# Side-chain replacements in a nanobody against methylated-DNA--protein-cysteine methyltransferase

The target is methylated-DNA--protein-cysteine methyltransferase from the Terrabacteria group.

Target sequence: MKIGYDIYDSPIGLIHVVVDEIGARKVEIFEEDWIKYKNKHEFILKDVELCKDVILQLDEYFKGKRKNFSIPLSIEGTQFRKKVWEALQDIPYGETRNYLQIAEAIGNPKAVRAVGQANRSNQLPIIIPCHRVIGKSGNLVGFAGNRTPTQKLLLEIEGVNVDK

Starting nanobody (VHH), numbered sequentially along the chain: EVQLVESGGGLVQPGRSLTLSCAASGFTVDLALMTWYRQAPGKQRELVAFIGKEWIKYADSVKGRFTISRDNAKNSIYLQMNSLRPEDTALYYCAAFVGGGGGYPEPQWYWGQGTQVTVSS

Co-folded model of the target and the binder:
Amino acid sequence: MKIGYDIYDSPIGLIHVVVDEIGARKVEIFEEDWIKYKNKHEFILKDVELCKDVILQLDEYFKGKRKNFSIPLSIEGTQFRKKVWEALQDIPYGETRNYLQIAEAIGNPKAVRAVGQANRSNQLPIIIPCHRVIGKSGNLVGFAGNRTPTQKLLLEIEGVNVDK
Amino acid sequence: EVQLVESGGGLVQPGRSLTLSCAASGFTVDLALMTWYRQAPGKQRELVAFIGKEWIKYADSVKGRFTISRDNAKNSIYLQMNSLRPEDTALYYCAAFVGGGGGYPEPQWYWGQGTQVTVSS
């Protein structure tokens, strides 16, 4: 199985990407979480060429030259979770949604709590823009285990004014 | 301990210039994303500009008039504000996004106390 990782030095810190033969498999934006992941997957070695397109598109995103990713995704999850992640990808750059709006978009407005759980389980933050989901009052919630300082920066890079 | 200390604010006439300074301690500015924000009375705080390792960005309202810069030797950032307008009147904050690499524990925002800029005829 072809699989590798590489590192992008970004405004939010070091971003580790894992790419396999299908596509982007993991984006890890917090170093302690990467250490845990790498310890469980020691066989995954650095592969600059395999990760090249993902790294390029992340660089373009952070430099303001890319608003949409064009990357094959290697994600696993239930049909419900995949529908949520697809709906997240439909949130335009520089816009936000709340969990109810996502639940409505997937045709299941009663599933708000489950949508939140799916949003938090996102393997590919930034590429699948879970940071664009905020609370109904505009408050920051649920991004990467409540990592709101990083969510604020991502939103402000996209031109969303976050006053908290 | 992280500290950000702004200076250079004041009262100026429209069309004039000011330079704001922010001295940082407790971290090195070249390892952080350094920012200027402003908050006008009755309005939300808004991003004015940021400067990182390879990234510089300006709000549309100030582009072409304001310049952010960094002096690593003085561990400071600056905001050169030219062609000032009454709508630039605000409390200007220096802020820093620090962490996420190099052994620093968690990404955090740090804020200065602000320096007032008033543009009036």
């Amino acid at each position: 199985m072809k699989i590798g990782y590489d590192i992008y030095d970004s405004p939010i810190g070091l971003i580790h990407v894992v790419v396999d033969e299908i596509g982007a498999r993991k984006v890890e934006i917090f170093e302690e979480d990467w250490i845990k992941y790498k310890n469980k997957h020691e066989f995954i070695l650095k592969d600059v060429e395999l990760c090249k397109d993902v790294i390029l598109q992340l660089d373009e995103y952070f430099k303001g030259k890319r608003k949409n990713f064009s990357i094959p995704l290697s994600i696993e999850g239930t049909q419900f979770r995949k529908k949520v992640w697809e709906a997240l990808q439909d949130i335009p750059y520089g816009e936000t949604r709340n969990y109810l709006q996502i639940a409505e978009a997937i045709g299941n407005p009663k599933a708000v709590r489950a949508v939140g759980q799916a949003n938090r389980s996102n393997q590919l933050p930034i590429i699948i823009p879970c940071h664009r989901v905020i609370g109904k009052s505009g408050n920051l919630v649920g991004f990467a285990g409540n990592r709101t300082p990083t969510q604020k920066l991502l939103l402000e890079i996209e031109g969303v004014n976050v006053d908290k | 301990e992280v500290q950000l200390v702004e200076s250079g604010g004041g009262l100026v006439q429209p069309g004039r210039s000011l330079t704001l300074s922010c001295a940082a301690s407790g971290f090195t500015v070249d390892l952080a994303l350094m920012t200027w924000y402003r908050q006008a009375p009755g309005k939300q705080r808004e991003l004015v500009a940021f400067i990182g390792k390879e990234w510089i960005k300006y709000a549309d309202s100030v582009k072409g008039r304001f310049t952010i810069s960094r002096d690593n030797a003085k561990n400071s950032i600056y905001l050169q504000m030219n062609s000032l307008r009454p709508e630039d009147t605000a409390l200007y904050y220096c802020a820093a996004f620090v962490g996420g690499g190099g052994g620093y524990p968690e990404p955090q925002w740090y804020w200065g106390q602000g320096t007032q800029v008033t543009v009036s005829s």

All structures and binding outcomes here are computed predictions, and none is measured in an assay.

## 1. W109F

Replacement W109F | predicted affinity flag: up from the starting design.

In the binder's CDR3, W109 lies against target P149, K152 and L153 and hydrogen bonds to the backbone of P149. Phenylalanine cannot make that bond but keeps all three neighbours, and binder framework residue Y37 gains a contact with target K152. The hydrogen bond appears dispensable, and the smaller ring may sit more comfortably against this helix. W109F is carried forward.

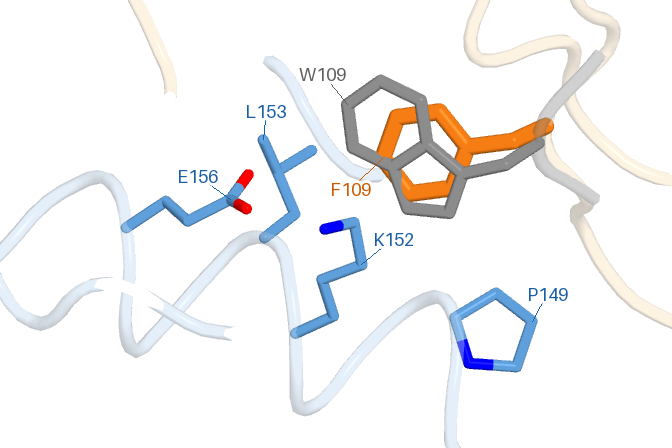
W109F beside target P149, K152, L153 and E156, with the old side chain in gray, the new one in orange and target residues in blue. Each close-up shows one of several predicted models, with close polar atoms joined by dashes; the text goes by what most predictions agree on, which may be fewer bonds.

## 2. D30S, L33A, W55F, G102R

The variant with D30S, L33A, W55F and G102R is predicted to be a far weaker binder than the best design so far.

In CDR1, position 30 has no stable target contact before or after, while L33A keeps target L153 but loses P11. In CDR2, W55 covers target D9, S10, P11, F62 and K63, whereas F55 retains only K63 and shifts to G64 and I157. In CDR3, R102 adds a salt bridge to target D9 and a contact with L14, where glycine had no steady partner. Binder Y37 and K57 lose their packing against target K152 and I157, respectively.

Uncovering target P11 from two sides may outweigh the new salt bridge, although no single replacement can be blamed. None is kept.

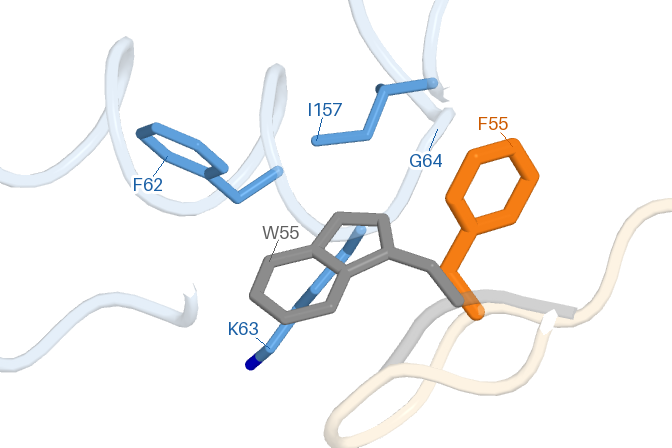
W55F with target F62, K63, G64 and I157, the old binder laid onto the new pose.

## 3. F97S

Summary for F97S: a large setback in predicted binding.

Binder F97, in CDR3, sits among target I12, P149, T150 and L153, spanning a mostly nonpolar patch formed by a loop and a helix. With serine, the nanobody cannot be placed reliably, so there are no new contacts to read. A small polar side chain probably leaves this patch unfilled. F97 stays.

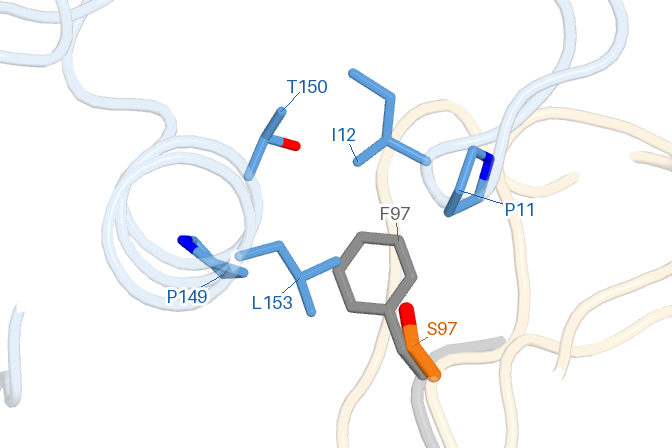
F97S with target P11, I12, P149, T150 and L153.

## 4. F97L

Replacement F97L | predicted affinity flag: sharply down from the best design so far.

Leucine preserves the hydrophobic character that binder F97 presents to target I12, P149, T150 and L153, yet the modelled complex is again uncertain. Taken with the serine result, this suggests that the patch needs the reach and flat shape of the phenyl ring as well as its nonpolar surface. F97 is retained.

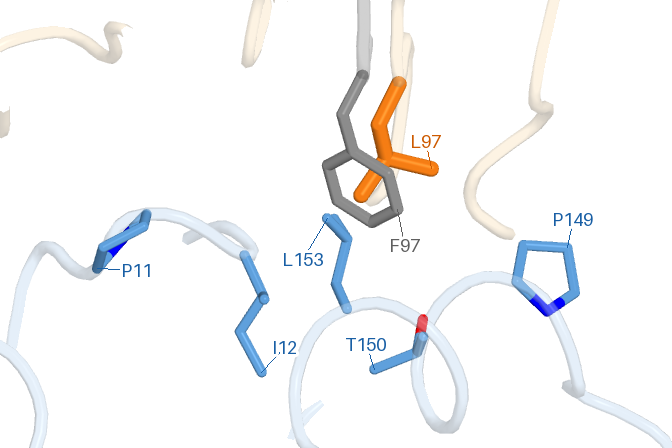
F97L with target P11, I12, P149, T150 and L153.

## 5. L33V, F97V, E106D

The variant with L33V, F97V and E106D is expected to bind much more weakly than the best design so far.

Each replacement shortens a contacting side chain. Beforehand, binder L33 touches target P11 and L153, binder F97 fills the adjoining patch, and E106 in CDR3 forms a salt bridge with target R147. Afterwards, no dependable binding arrangement emerges. Losing the F97 ring could be enough, given the two single replacements there, but the effects of L33V and E106D cannot be separated from it. All three are dropped.

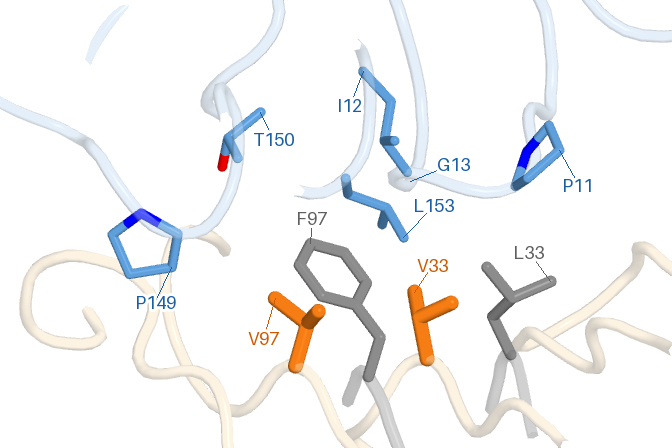
F97V and L33V with target P11, I12, G13, P149, T150 and L153.

## 6. E54A

Summary for E54A: a setback in predicted binding.

E54 in the binder's CDR2 forms a salt bridge with target K63. Alanine has neither the charge nor the reach, and makes no lasting contact. Neighbouring binder W55 picks up target Y8, which apparently does not compensate. The charge pair seems useful, though the nanobody still docks without it. E54 stays.

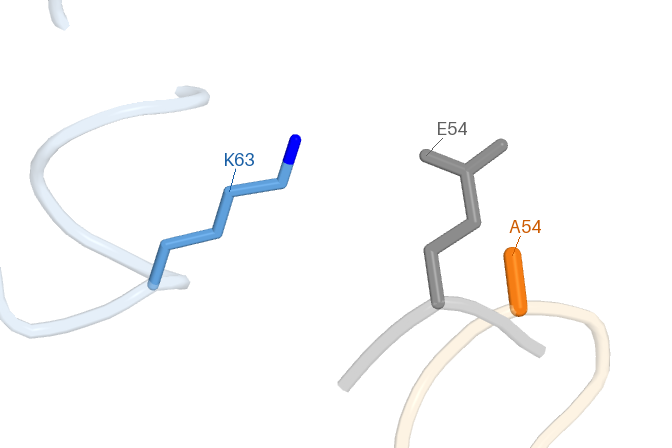
E54A with target K63.

## 7. K57Y

Replacement K57Y | predicted affinity flag: up from the best design so far.

K57 in CDR2 rests against target I157 and hydrogen bonds to its backbone, while tyrosine only grazes target E156 and I157. Elsewhere, binder F50 gains target P11 and L153, and binder W55 trades packing on target D9 for Y8. The salt bridge from binder K53 to target D9 disappears, as does the contact between binder F109 and target L153.

The tyrosine's own contacts do not explain the gain, which may come from the rearranged nonpolar packing around F50. K57Y is carried forward.

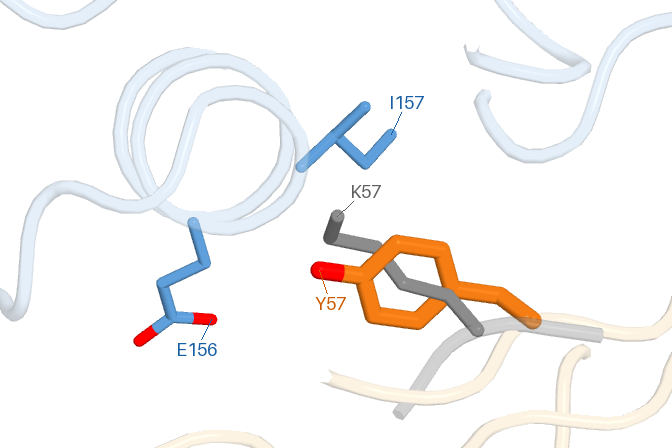
K57Y with target E156 and I157.

## 8. L33H, Y57T, Y104R, P107S

The variant with L33H, Y57T, Y104R and P107S is computed to be a far weaker binder than the best design so far.

Before the change, binder L33 contacts target P11 and L153, and P107 in CDR3 contacts target F30 and P149. Binder Y57 touches the target only lightly, and Y104 in CDR3 has no steady partner. The variant has no trustworthy placement. Putting more polar residues at two nonpolar contacts is a plausible cause, and removing proline may also loosen CDR3, but neither effect is isolated. The set is discarded.

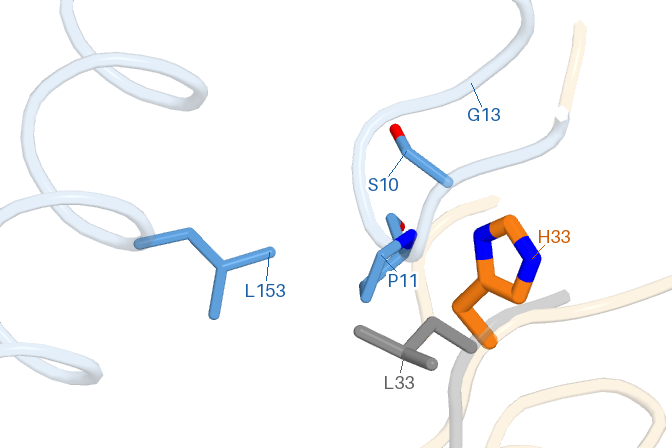
L33H with target S10, P11, G13 and L153, the variant laid onto the earlier design's pose.

## 9. W55F

Summary for W55F alone: a large setback in predicted binding.

In the best design so far, binder W55 spreads across target Y8, S10, P11, F62 and K63 and hydrogen bonds to the backbone of D9. Phenylalanine is smaller and lacks the indole NH, and with it the model finds no convincing complex. With its present neighbours, CDR2 seems to depend on tryptophan to span the target's loop and helix. W55 stays.

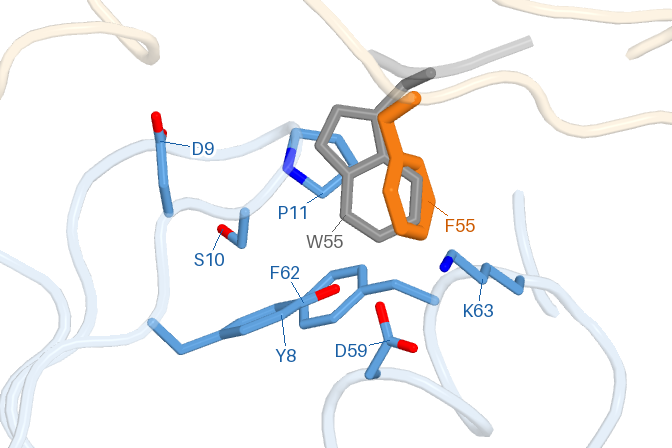
W55F with target Y8, D9, S10, P11, D59, F62 and K63.

## 10. G52Y

Replacement G52Y | predicted affinity flag: sharply down from the best design so far.

G52 in CDR2 has no stable target contact. Tyrosine adds a hydrogen bond to target D9 and lies against S10 and P11, and binder F109 regains target L153. However, binder W55 loses its bond to the target D9 backbone, and binder F50 loses target L153. A close approach of like charges, binder E106 and target E32, also disappears.

One reading is that Y52 and W55, both bulky, compete for the same stretch of target loop, so the new contacts come at the expense of the existing fit. G52Y is not kept.

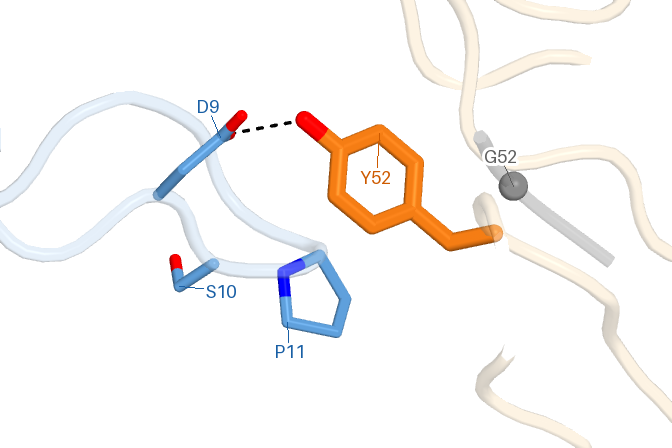
G52Y with target D9, S10 and P11.

## 11. F109M

The F109M variant is predicted to bind far more weakly than the best design so far.

Binder F109 contacts target P149 and K152, while methionine holds only P149. Binder E106 again moves clear of the like-charged target E32, without rescuing the variant. Of the three side chains tried at 109, phenylalanine fares best, which suggests that this helix face prefers a compact, rigid ring to a larger ring or a flexible chain. F109 stays.

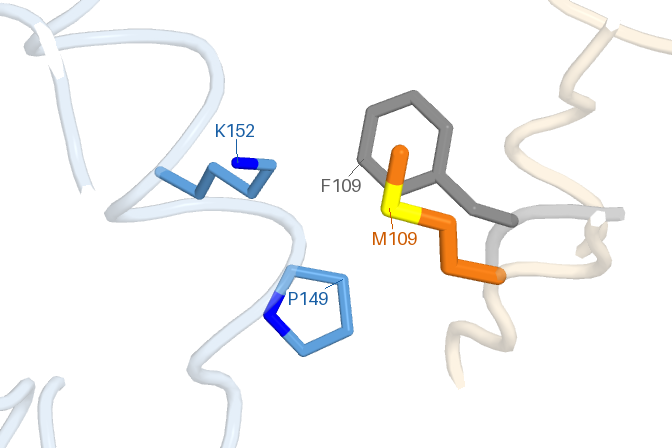
F109M with target P149 and K152.

## 12. G52Y, W55F, G100S, G102R

Summary for G52Y, W55F, G100S and G102R together: an improvement in predicted binding.

In CDR2, Y52 hydrogen bonds to target D9 and lies along D9, S10 and P11, where glycine made no steady contact. Binder F55 keeps target P11, F62 and K63 but gives up tryptophan's contacts with Y8, S10 and the D9 backbone.

In CDR3, G100 had no stable partner and G102 only brushed target E31. Now binder S100 makes a backbone-to-backbone hydrogen bond with target L14, touches F30 and bonds to the backbone of E31. Binder R102 forms a salt bridge with target D9, bonds to the S10 backbone and rests on G13.

Binder K53 also recovers its salt bridge to target D9, and binder Y37 bonds to target K152. Against these gains, binder F50 loses target P11 and L153, binder E106 loses target R147, and binder E54 approaches the like-charged target D59.

G52Y and W55F each do much worse alone, so context matters. The smaller ring at 55 may make room for Y52, which takes over contact with target D9 and S10. The new CDR3 bonds could also account for the gain, and no variant separates these explanations. All four replacements are carried forward.

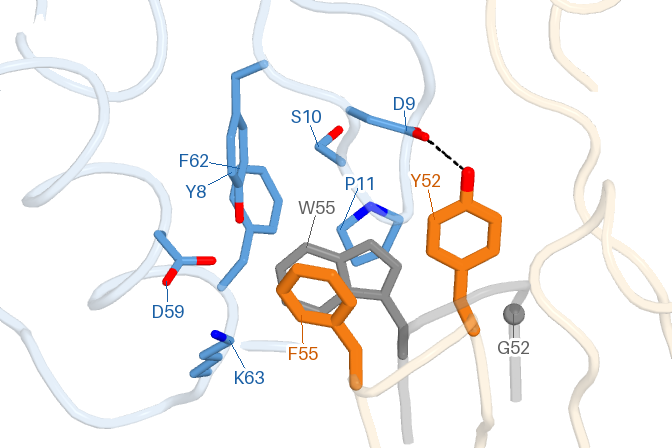
W55F and G52Y with target Y8, D9, S10, P11, D59, F62 and K63.

## 13. Y52S, F97Y, R102K, P107T

Replacements Y52S, F97Y, R102K and P107T | predicted affinity flag: sharply down from the best design so far.

Beforehand, binder Y52 and R102 both engage target D9, binder F97 fills the patch around target I12 and L153, and binder P107 touches target F30. The variant's position on the target is too uncertain to assign contacts. Serine removes a ring, lysine offers fewer hydrogen bonding options than arginine, and threonine lacks proline's rigidity. Tyrosine at 97 may push a hydroxyl into a nonpolar site. Any of these could contribute, and none is kept.

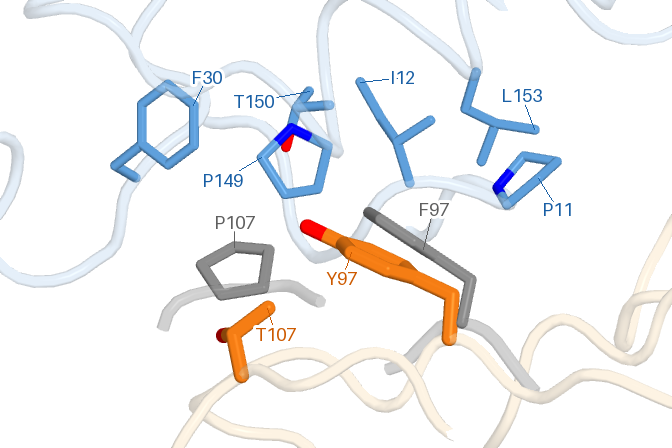
F97Y and P107T with target P11, I12, F30, P149, T150 and L153, the variant laid onto the earlier design's pose.

## 14. D30S

The D30S variant is about the same as the best design so far in predicted binding.

Neither aspartate nor serine at this CDR1 position makes a persistent target contact, which fits the negligible effect of removing the charge. D30 stays.

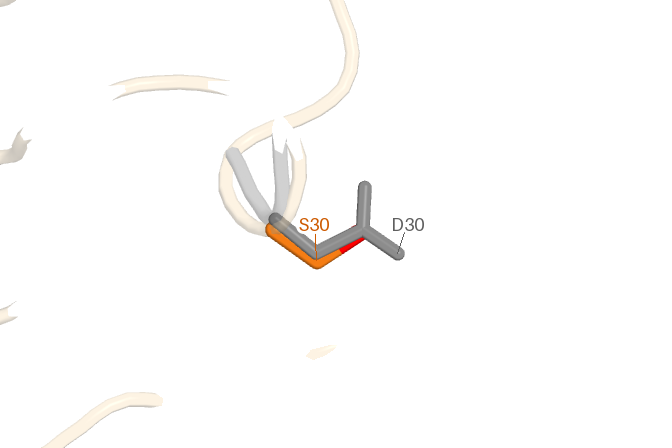
D30S, with no target residue near enough to be drawn.

## 15. A32L, Y57K, V98A

Summary for A32L, Y57K and V98A: an improvement in predicted binding.

Restoring lysine at binder position 57 exchanges a glancing contact with target E156 and I157 for packing against I157 and a hydrogen bond to its backbone. Positions 32 in CDR1 and 98 in CDR3 have no steady target contact before or after. Binder S100 gains a backbone-to-backbone hydrogen bond with target I12, while binder F109 loses target K152.

A32L and V98A may adjust how the binder's loops sit. Lysine cannot take the credit alone, especially since the opposite replacement was favored in an earlier setting. All three are carried forward.

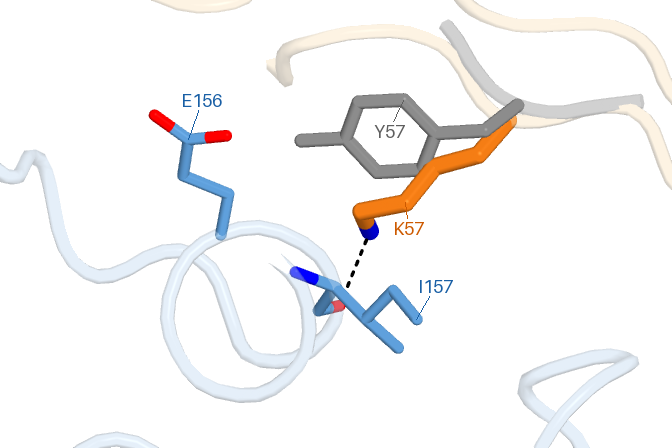
Y57K with target E156 and I157.

## The resulting design

Variant 15 is the overall best, with a confidently modelled interface and far better predicted binding than the start. It differs from the starting nanobody by A32L, G52Y, W55F, V98A, G100S, G102R and W109F.

Final sequence: EVQLVESGGGLVQPGRSLTLSCAASGFTVDLLLMTWYRQAPGKQRELVAFIYKEFIKYADSVKGRFTISRDNAKNSIYLQMNSLRPEDTALYYCAAFAGSGRGYPEPQFYWGQGTQVTVSS

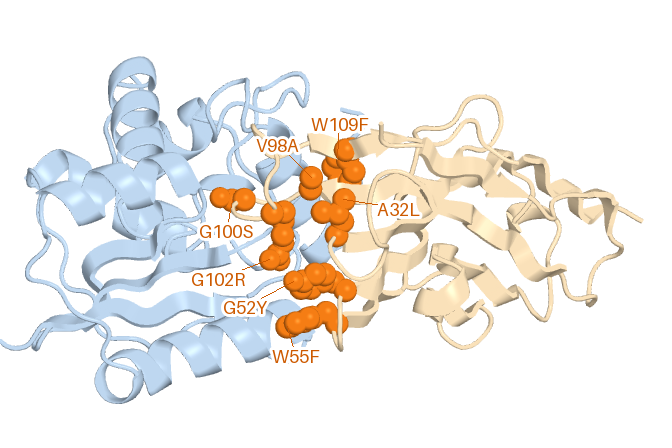
The whole final complex, with the target in pale blue, the binder in pale orange and side chains that differ from the start as orange spheres.

## What this target wants from a binder

The predictions favor nonpolar cover over target I12, P149, T150 and L153. Phenylalanine at binder 97 appears central, since every variant that replaces it does far worse. Another phenylalanine is preferred at 109. Binder L33 and P107 add packing against target L153 and F30, respectively, though neither is tested alone.

Along the target loop from D9 to L14, the favored design supplies positive charge and hydrogen bonds. Binder K53 and R102 pair with target D9, binder Y52 bonds to it, and binder S100 pairs with the loop's backbone. Nearby, target F62 and K63 are covered by an aromatic residue at binder 55, with glutamate at 54 complementing the lysine. Tryptophan is preferred at 55 when 52 is glycine, and F55 is favored only in the combination with Y52, S100 and R102.

Binder Y37, L47, F50 and K57 line the target helix at K152, E156 and I157. Position 57 accepts lysine or tyrosine depending on its setting, and position 30 accepts aspartate or serine.

The predictions disfavor shrinking F97, putting methionine at 109, removing the charge at 54 and placing Y52 beside W55. They also caution against judging a replacement by added contacts alone, because its value depends on the neighbouring side chains.